Biochemist: How does a small protein grip a surface where greasy side chains sit right beside amides, hydroxyls and charges? That is the problem at this site on a dinitrogenase iron-molybdenum cofactor biosynthesis domain-containing protein from Bacteroidia.

The target sequence is: MSNLKNQKKHHPMKVAITSSGKELTSLPDKRFGRCNCFVIYDTESDSVEVVDNPSRDYNEGAGPAAMQLIASKGAGKIITGHLGGKAASVAKQLGIEMTPLDDNQRSVEEVIQMIKQNS

The starting minibinder is: GPERYFEIFAIFYNSEEELEIAREALRKAAREIRRKGIRDPREQQRLYAAGLAEAFPRVHALSEARRRQ

Predicted complex (target, then binder):
Amino acid sequence: MSNLKNQKKHHPMKVAITSSGKELTSLPDKRFGRCNCFVIYDTESDSVEVVDNPSRDYNEGAGPAAMQLIASKGAGKIITGHLGGKAASVAKQLGIEMTPLDDNQRSVEEVIQMIKQNS
Amino acid sequence: GPERYFEIFAIFYNSEEELEIAREALRKAAREIRRKGIRDPREQQRLYAAGLAEAFPRVHALSEARRRQ
């Protein structure tokens, strides 16, 4: 019997975390659309992809562009600070879970450890 | 189909020219989904989003040009 029958374990396979830098010791970025980069954590393979965020330099449309980028990576969950109303509405319609940052004292790698302990 | 994803993302586009770029990107993704026989709704969603993300630099350039007027 496969362990895939456990419906409560059908959480998103990929989690996108906004990051202030490319190192996993970086703090999460409180910005979504203009964050420095994204760290895509794959909960099944326990692997990390660091994805540059070209929208950080856009004069407008950064939130929408970032959302399209994250969805294109197959992420089902986003961990970020503030998310504008339009982007939040799109995430909801796409079934992408949004988790706000409560504080910025934990590094991206510490956030990943919390994801692993709770999955 | 692609009409759902067009509606979801339409709020990001501010002109008929930008909307047509988005429509073409979604049509291309729909053709790929059909050609490859992709039935998983999550994978379809990823492919539609990838098409839009690939096209977005053109949309951004049009938006920037409009703002300079």

Structural biologist: It has to cover the nonpolar parts without stranding polar groups. The binder's first helix lies against the target's V90 and L94, while its third runs past the target's helical Q68 and S72 to a loop bearing Y58, N59 and E60. Every structure and effect we discuss is a prediction, with no binding measurements behind it.

Biochemist: The starting design is the current lead, then. What does R67->L, near the end of the binder's third helix, do?

Structural biologist: That candidate is predicted to bind more weakly. Arginine rests against the target's N59, and leucine may be a poor neighbor for that amide. The new pose is too uncertain to tell.

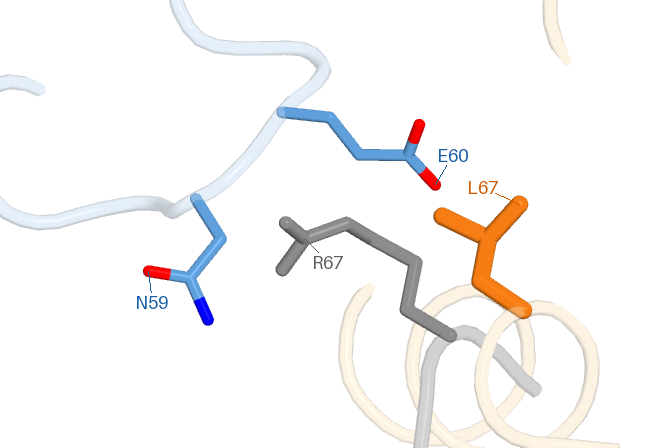
R67->L beside target N59 and E60, with the old side chain gray, the new one orange and target residues blue. These views use one predicted model apiece and draw its polar contacts as dashes; some don't hold up in repeat predictions, and the text doesn't count them.

Biochemist: And an aromatic ring there, R67->Y?

Structural biologist: Weaker binding is predicted again, with no dependable placement. Tyrosine offers a polar hydroxyl to the target's N59 but lacks arginine's flexibility and charge.

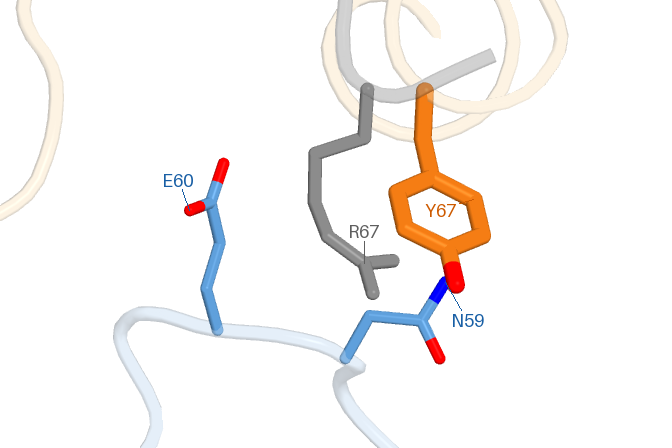
R67->Y near target N59 and E60.

Biochemist: What about something small, R67->A?

Structural biologist: It too is predicted to bind more weakly, its position unresolved. All three replacements remove a long, positive side chain near the target's N59 and acidic E60, so I suspect reach or charge matters.

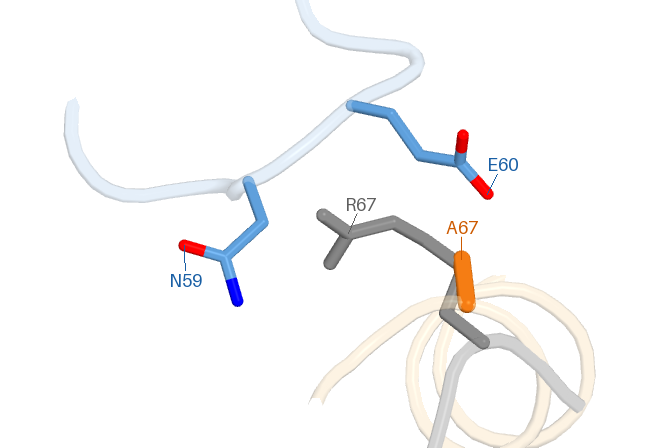
R67->A overlaid on the earlier pose, with target N59 and E60.

Biochemist: How does A49->E, also in the third helix, fare?

Structural biologist: The prediction is for weaker binding. Alanine nestles against the target's A71 and S72, where a larger, charged group may not fit. No reliable arrangement emerges to confirm that.

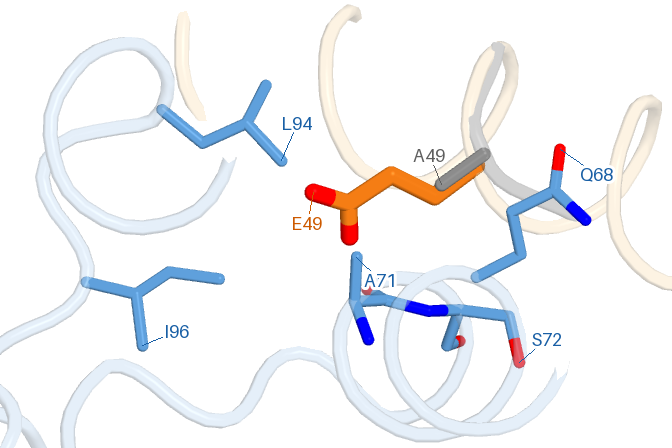
A49->E overlaid on the earlier pose, with target Q68, A71, S72 and L94.

Biochemist: Suppose we reverse a charge with E64->R?

Structural biologist: Binding is predicted to weaken, and the docking becomes doubtful. Glutamate hydrogen-bonds to the target's N59. Arginine's side chain donates hydrogen bonds instead of accepting them, which may not suit that partner.

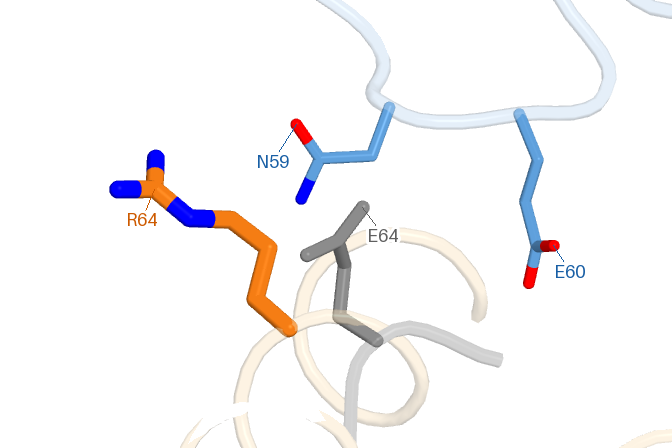
E64->R near target N59 and E60.

Biochemist: Over in the first helix, what comes of F9->D?

Structural biologist: A candidate predicted to bind more weakly, without a trustworthy pose. The ring lies against the target's Q68 and L94. Aspartate probably gives up that cover and sets a charge beside a leucine.

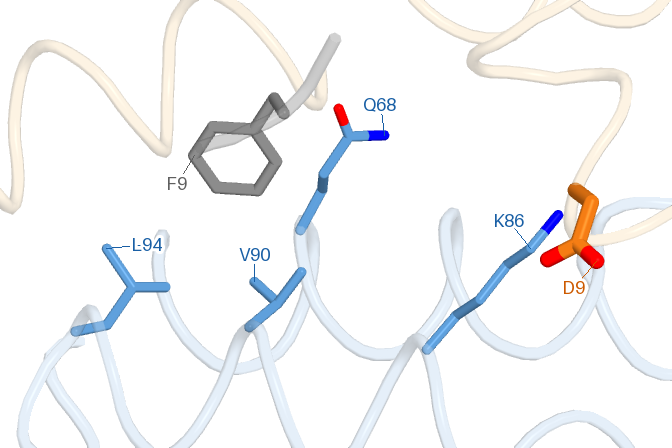
F9->D overlaid on the earlier pose, with target Q68, V90 and L94.

Biochemist: And R46->T, early in the third helix?

Structural biologist: We expect it to bind more weakly, though where it sits is unclear. Arginine stretches along the target's S72 and G74, a span that short, branched threonine is unlikely to cover.

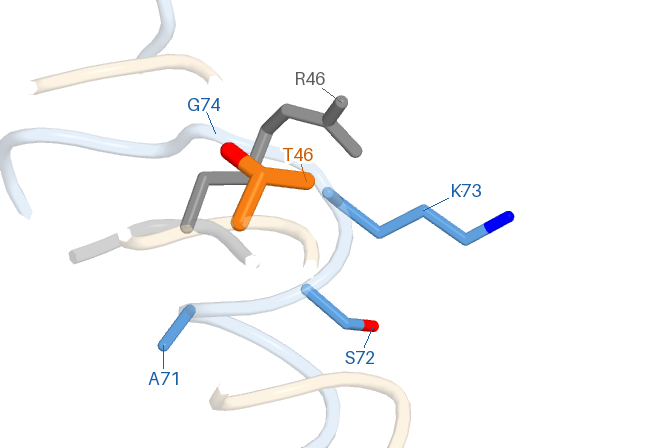
R46->T beside target S72, K73 and G74.

Biochemist: What happens with I11->Y in the first helix?

Structural biologist: This one is predicted to bind more weakly. Isoleucine leans on the target's K86, whose hydrocarbon stem can serve as a nonpolar surface. Tyrosine's shape may fit less well, but its contacts cannot be assigned.

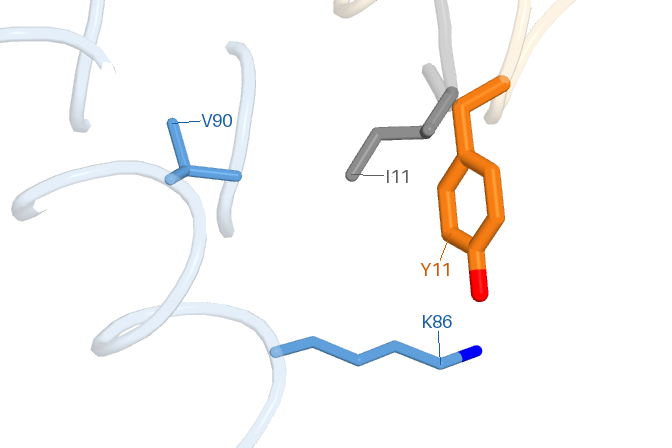
I11->Y with target K86 and V90.

Biochemist: How about R42->A, at the beginning of the third helix?

Structural biologist: Predicted binding is weaker, and the complex is poorly defined. Arginine only grazes the target's G76 and G95, so the contacts do not explain this result.

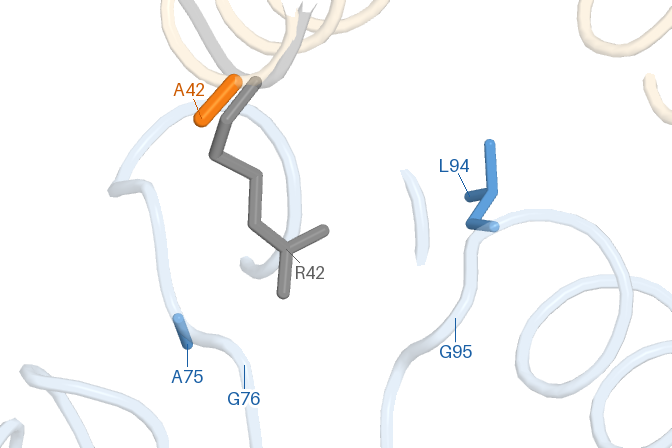
R42->A overlaid on the earlier pose, with target G76 and G95.

Biochemist: Y13->V falls in the loop after the first helix. What follows?

Structural biologist: The candidate is predicted to bind more weakly, in no settled orientation. Tyrosine hydrogen-bonds to the target's Q68. Valine's side chain cannot, which plausibly accounts for the loss.

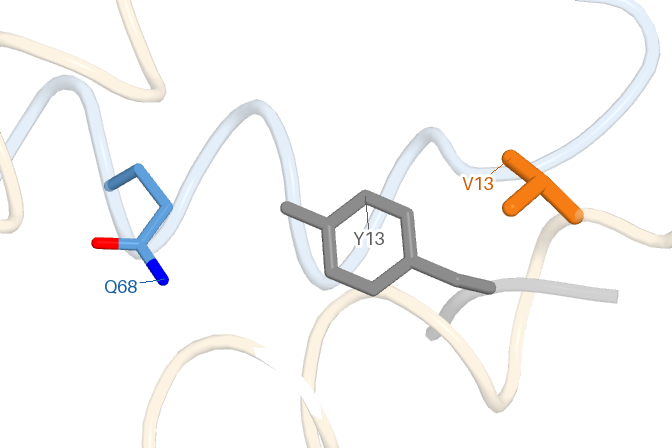
Y13->V beside target Q68.

Biochemist: Back at binder position 11, what of I11->L?

Structural biologist: Even this isomer is predicted to bind more weakly, and its placement is unsure. With both leucine and tyrosine losing ground, isoleucine's particular branching may matter against the target's K86.

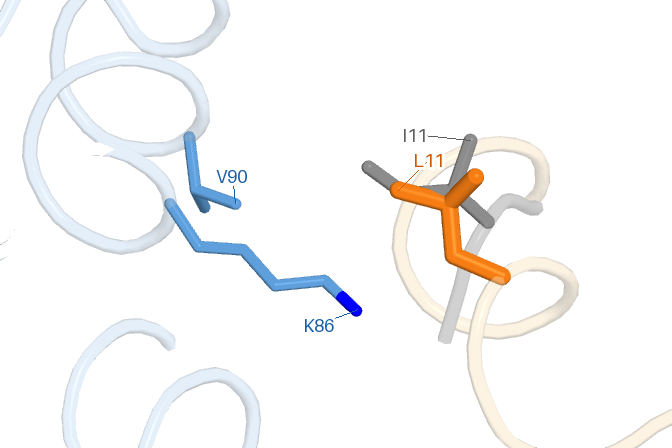
I11->L with target K86 and V90.

Biochemist: And H60->F in the third helix?

Structural biologist: More weakly is how it is predicted to bind. Histidine sits against the target's Y58. Phenylalanine keeps a ring but loses the nitrogens, which may suit this polar loop; without a credible pose, that remains a guess.

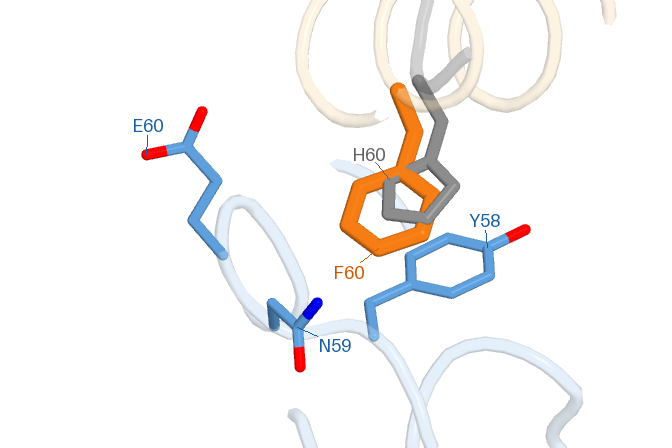
H60->F overlaid on the earlier pose, with target Y58, N59 and E60.

Biochemist: A turn earlier, what does F56->W do?

Structural biologist: It weakens predicted binding and leaves the geometry in doubt. Phenylalanine fits against the target's Y58 and A65, perhaps too snugly to allow tryptophan's double ring.

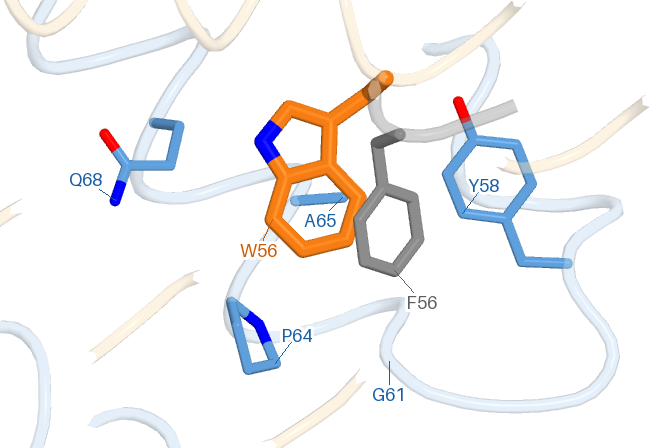
F56->W among target Y58, P64, A65 and Q68.

Biochemist: What about A53->G in that helix?

Structural biologist: The glycine candidate is predicted to bind more weakly, with its fit undetermined. Alanine touches the target's Q68. Removing the methyl group could cost that contact and also loosen the helix.

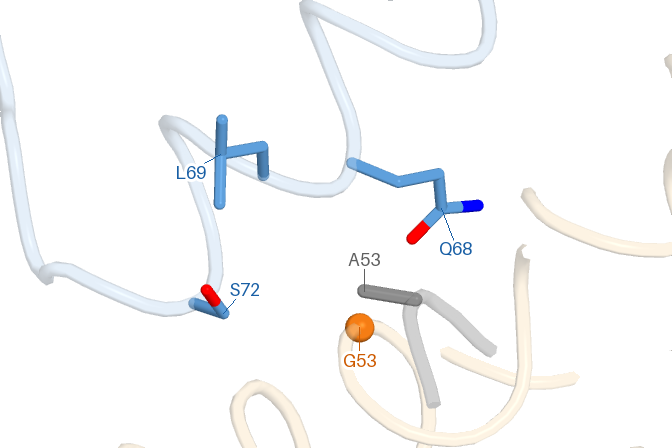
A53->G near target Q68, L69 and S72.

Biochemist: Returning to binder position 46, how does R46->H do?

Structural biologist: Like threonine, it is predicted to bind more weakly and cannot be placed with assurance. Both are shorter than arginine and largely uncharged, so either difference could matter along the target's S72 and G74.

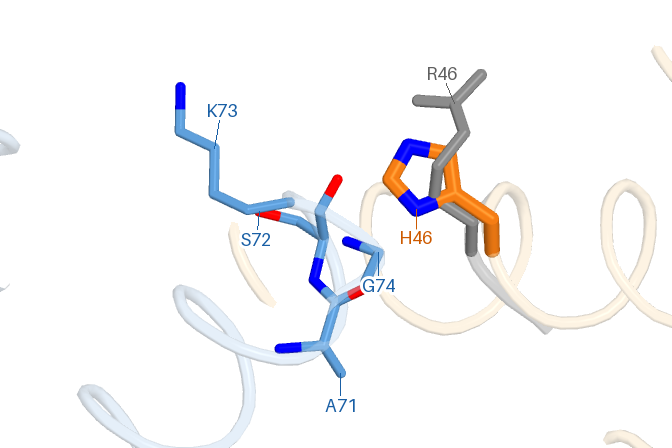
R46->H overlaid on the earlier pose, with target S72, K73 and G74.

Biochemist: And E64->V?

Structural biologist: Here the prediction is weaker binding, with an ambiguous pose. Neither valine nor arginine has a side chain that accepts hydrogen bonds, which suggests that glutamate's bond to the target's N59 is useful.

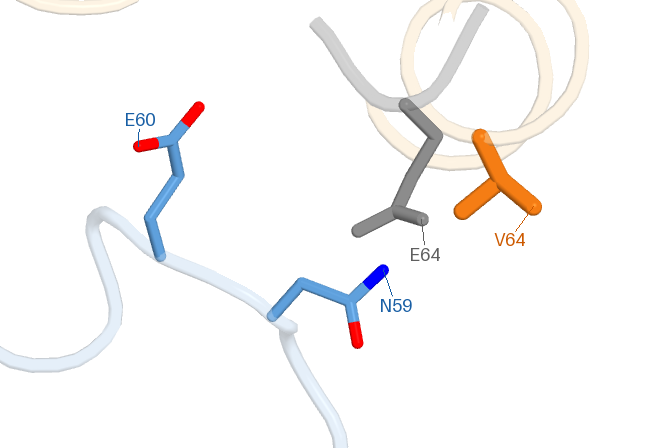
E64->V near target N59 and E60.

Biochemist: What does A49->G give?

Structural biologist: Another candidate predicted to bind more weakly, again with no firm position. As both glutamate and glycine fall short, a methyl group seems well sized for the target's A71 and S72. Alanine also supports a helix well.

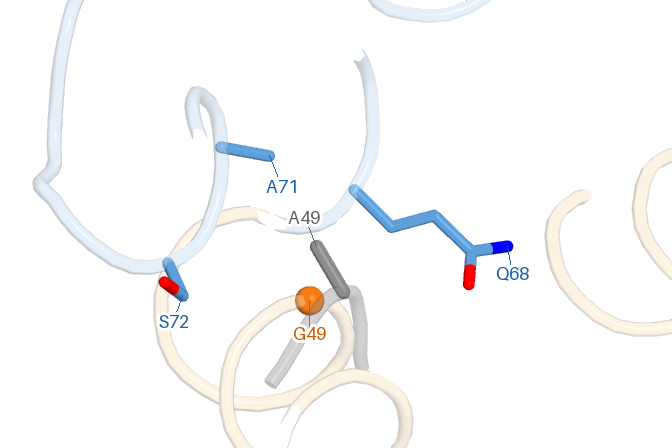
A49->G beside target Q68, A71 and S72.

Biochemist: The starting design is still the current lead. What about L52->E, midway along the third helix?

Structural biologist: It is predicted to bind far more tightly and becomes the current lead. Glutamate lies against the target's Q68, as leucine does, but a carboxylate is plausibly a better companion for that amide. Elsewhere, the binder's F12 gains contacts with the target's M67, K86 and A87. The benefit may therefore come partly from a better seating of the first helix.

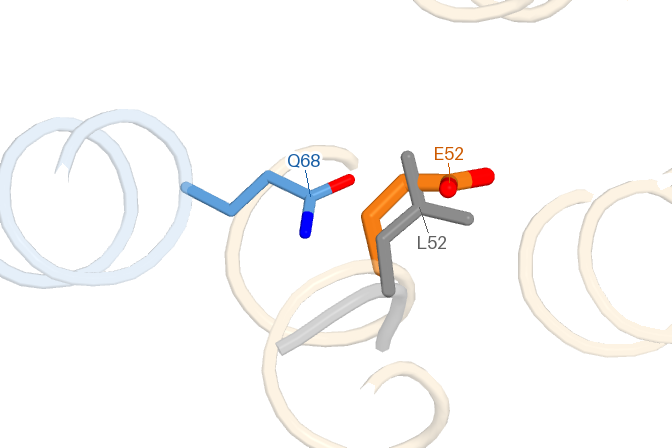
L52->E beside target Q68.

Biochemist: With E52 in place, what does S63->R do farther along that helix?

Structural biologist: This candidate is predicted to bind more tightly than the current lead, and replaces it. Serine's hydrogen bond to the target's E60 gives way to arginine lying against that residue, where opposite charges may help. The binder's E52 now hydrogen-bonds to the target's Q68 as well.

There are costs. The binder's R4 loses its hydrogen bond to the backbone of the target's Q93, and the binder's E64 no longer nestles against the target's N59, though their hydrogen bond survives.

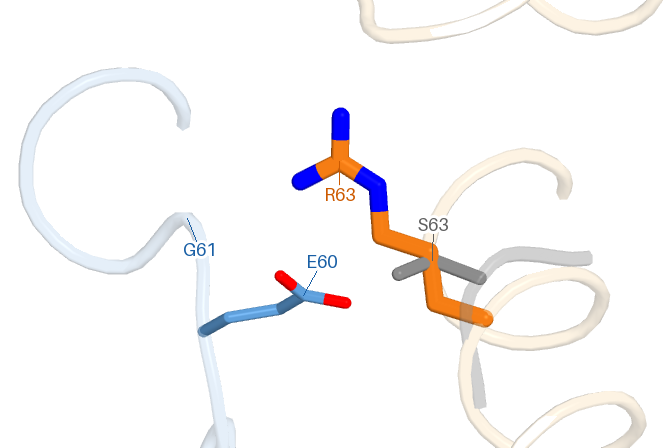
S63->R beside target E60 and G61.

Biochemist: Which design is best overall?

Structural biologist: The one carrying L52->E and S63->R. It is predicted to bind far more tightly than the start, and its interface is modelled with confidence.

Its sequence is: GPERYFEIFAIFYNSEEELEIAREALRKAAREIRRKGIRDPREQQRLYAAGEAEAFPRVHALREARRRQ

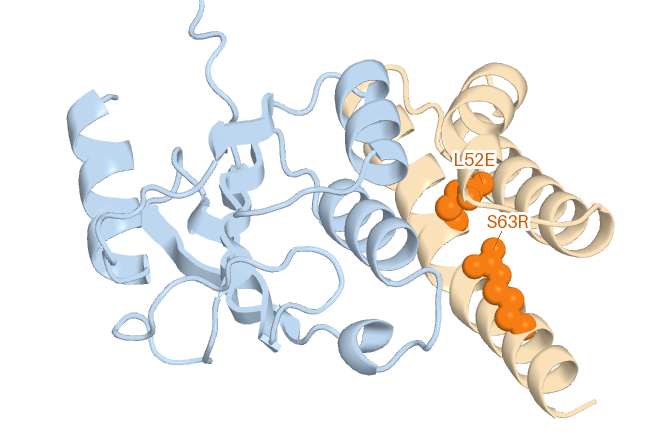
The whole final complex, with the target pale blue, the binder pale orange and the substituted side chains as orange spheres.

Biochemist: So what does this target want from a binder?

Structural biologist: The predictions favor nonpolar cover from the first helix. The binder's Y5, I8 and F9 gather on the target's L94, its I11 meets the target's K86, and its F12 spreads over the target's P64, M67, A87 and V90. The target's Q68 appears to want polar partners, supplied by the binder's Y13 and E52.

Along the binder's third helix, the predictions favor alanines at 49 and 53, phenylalanine at 56 and histidine at 60. The binder's Q45 and R46 hydrogen-bond to the backbone of the target's L94 and S72, respectively. Facing the target's loop, long charged side chains are preferred: the binder's R63 against the target's E60, and its E64 and R67 against the target's N59.

The predictions argue against shortening the binder's arginines at 42, 46 and 67, putting glycine in place of those alanines, adding bulk at 49 or 56, reshaping I11, charging position 9, or removing polar groups at 13, 60 and 64. Those warnings all come from substitutions in the starting design that give uncertain poses, so the reasons behind them remain tentative.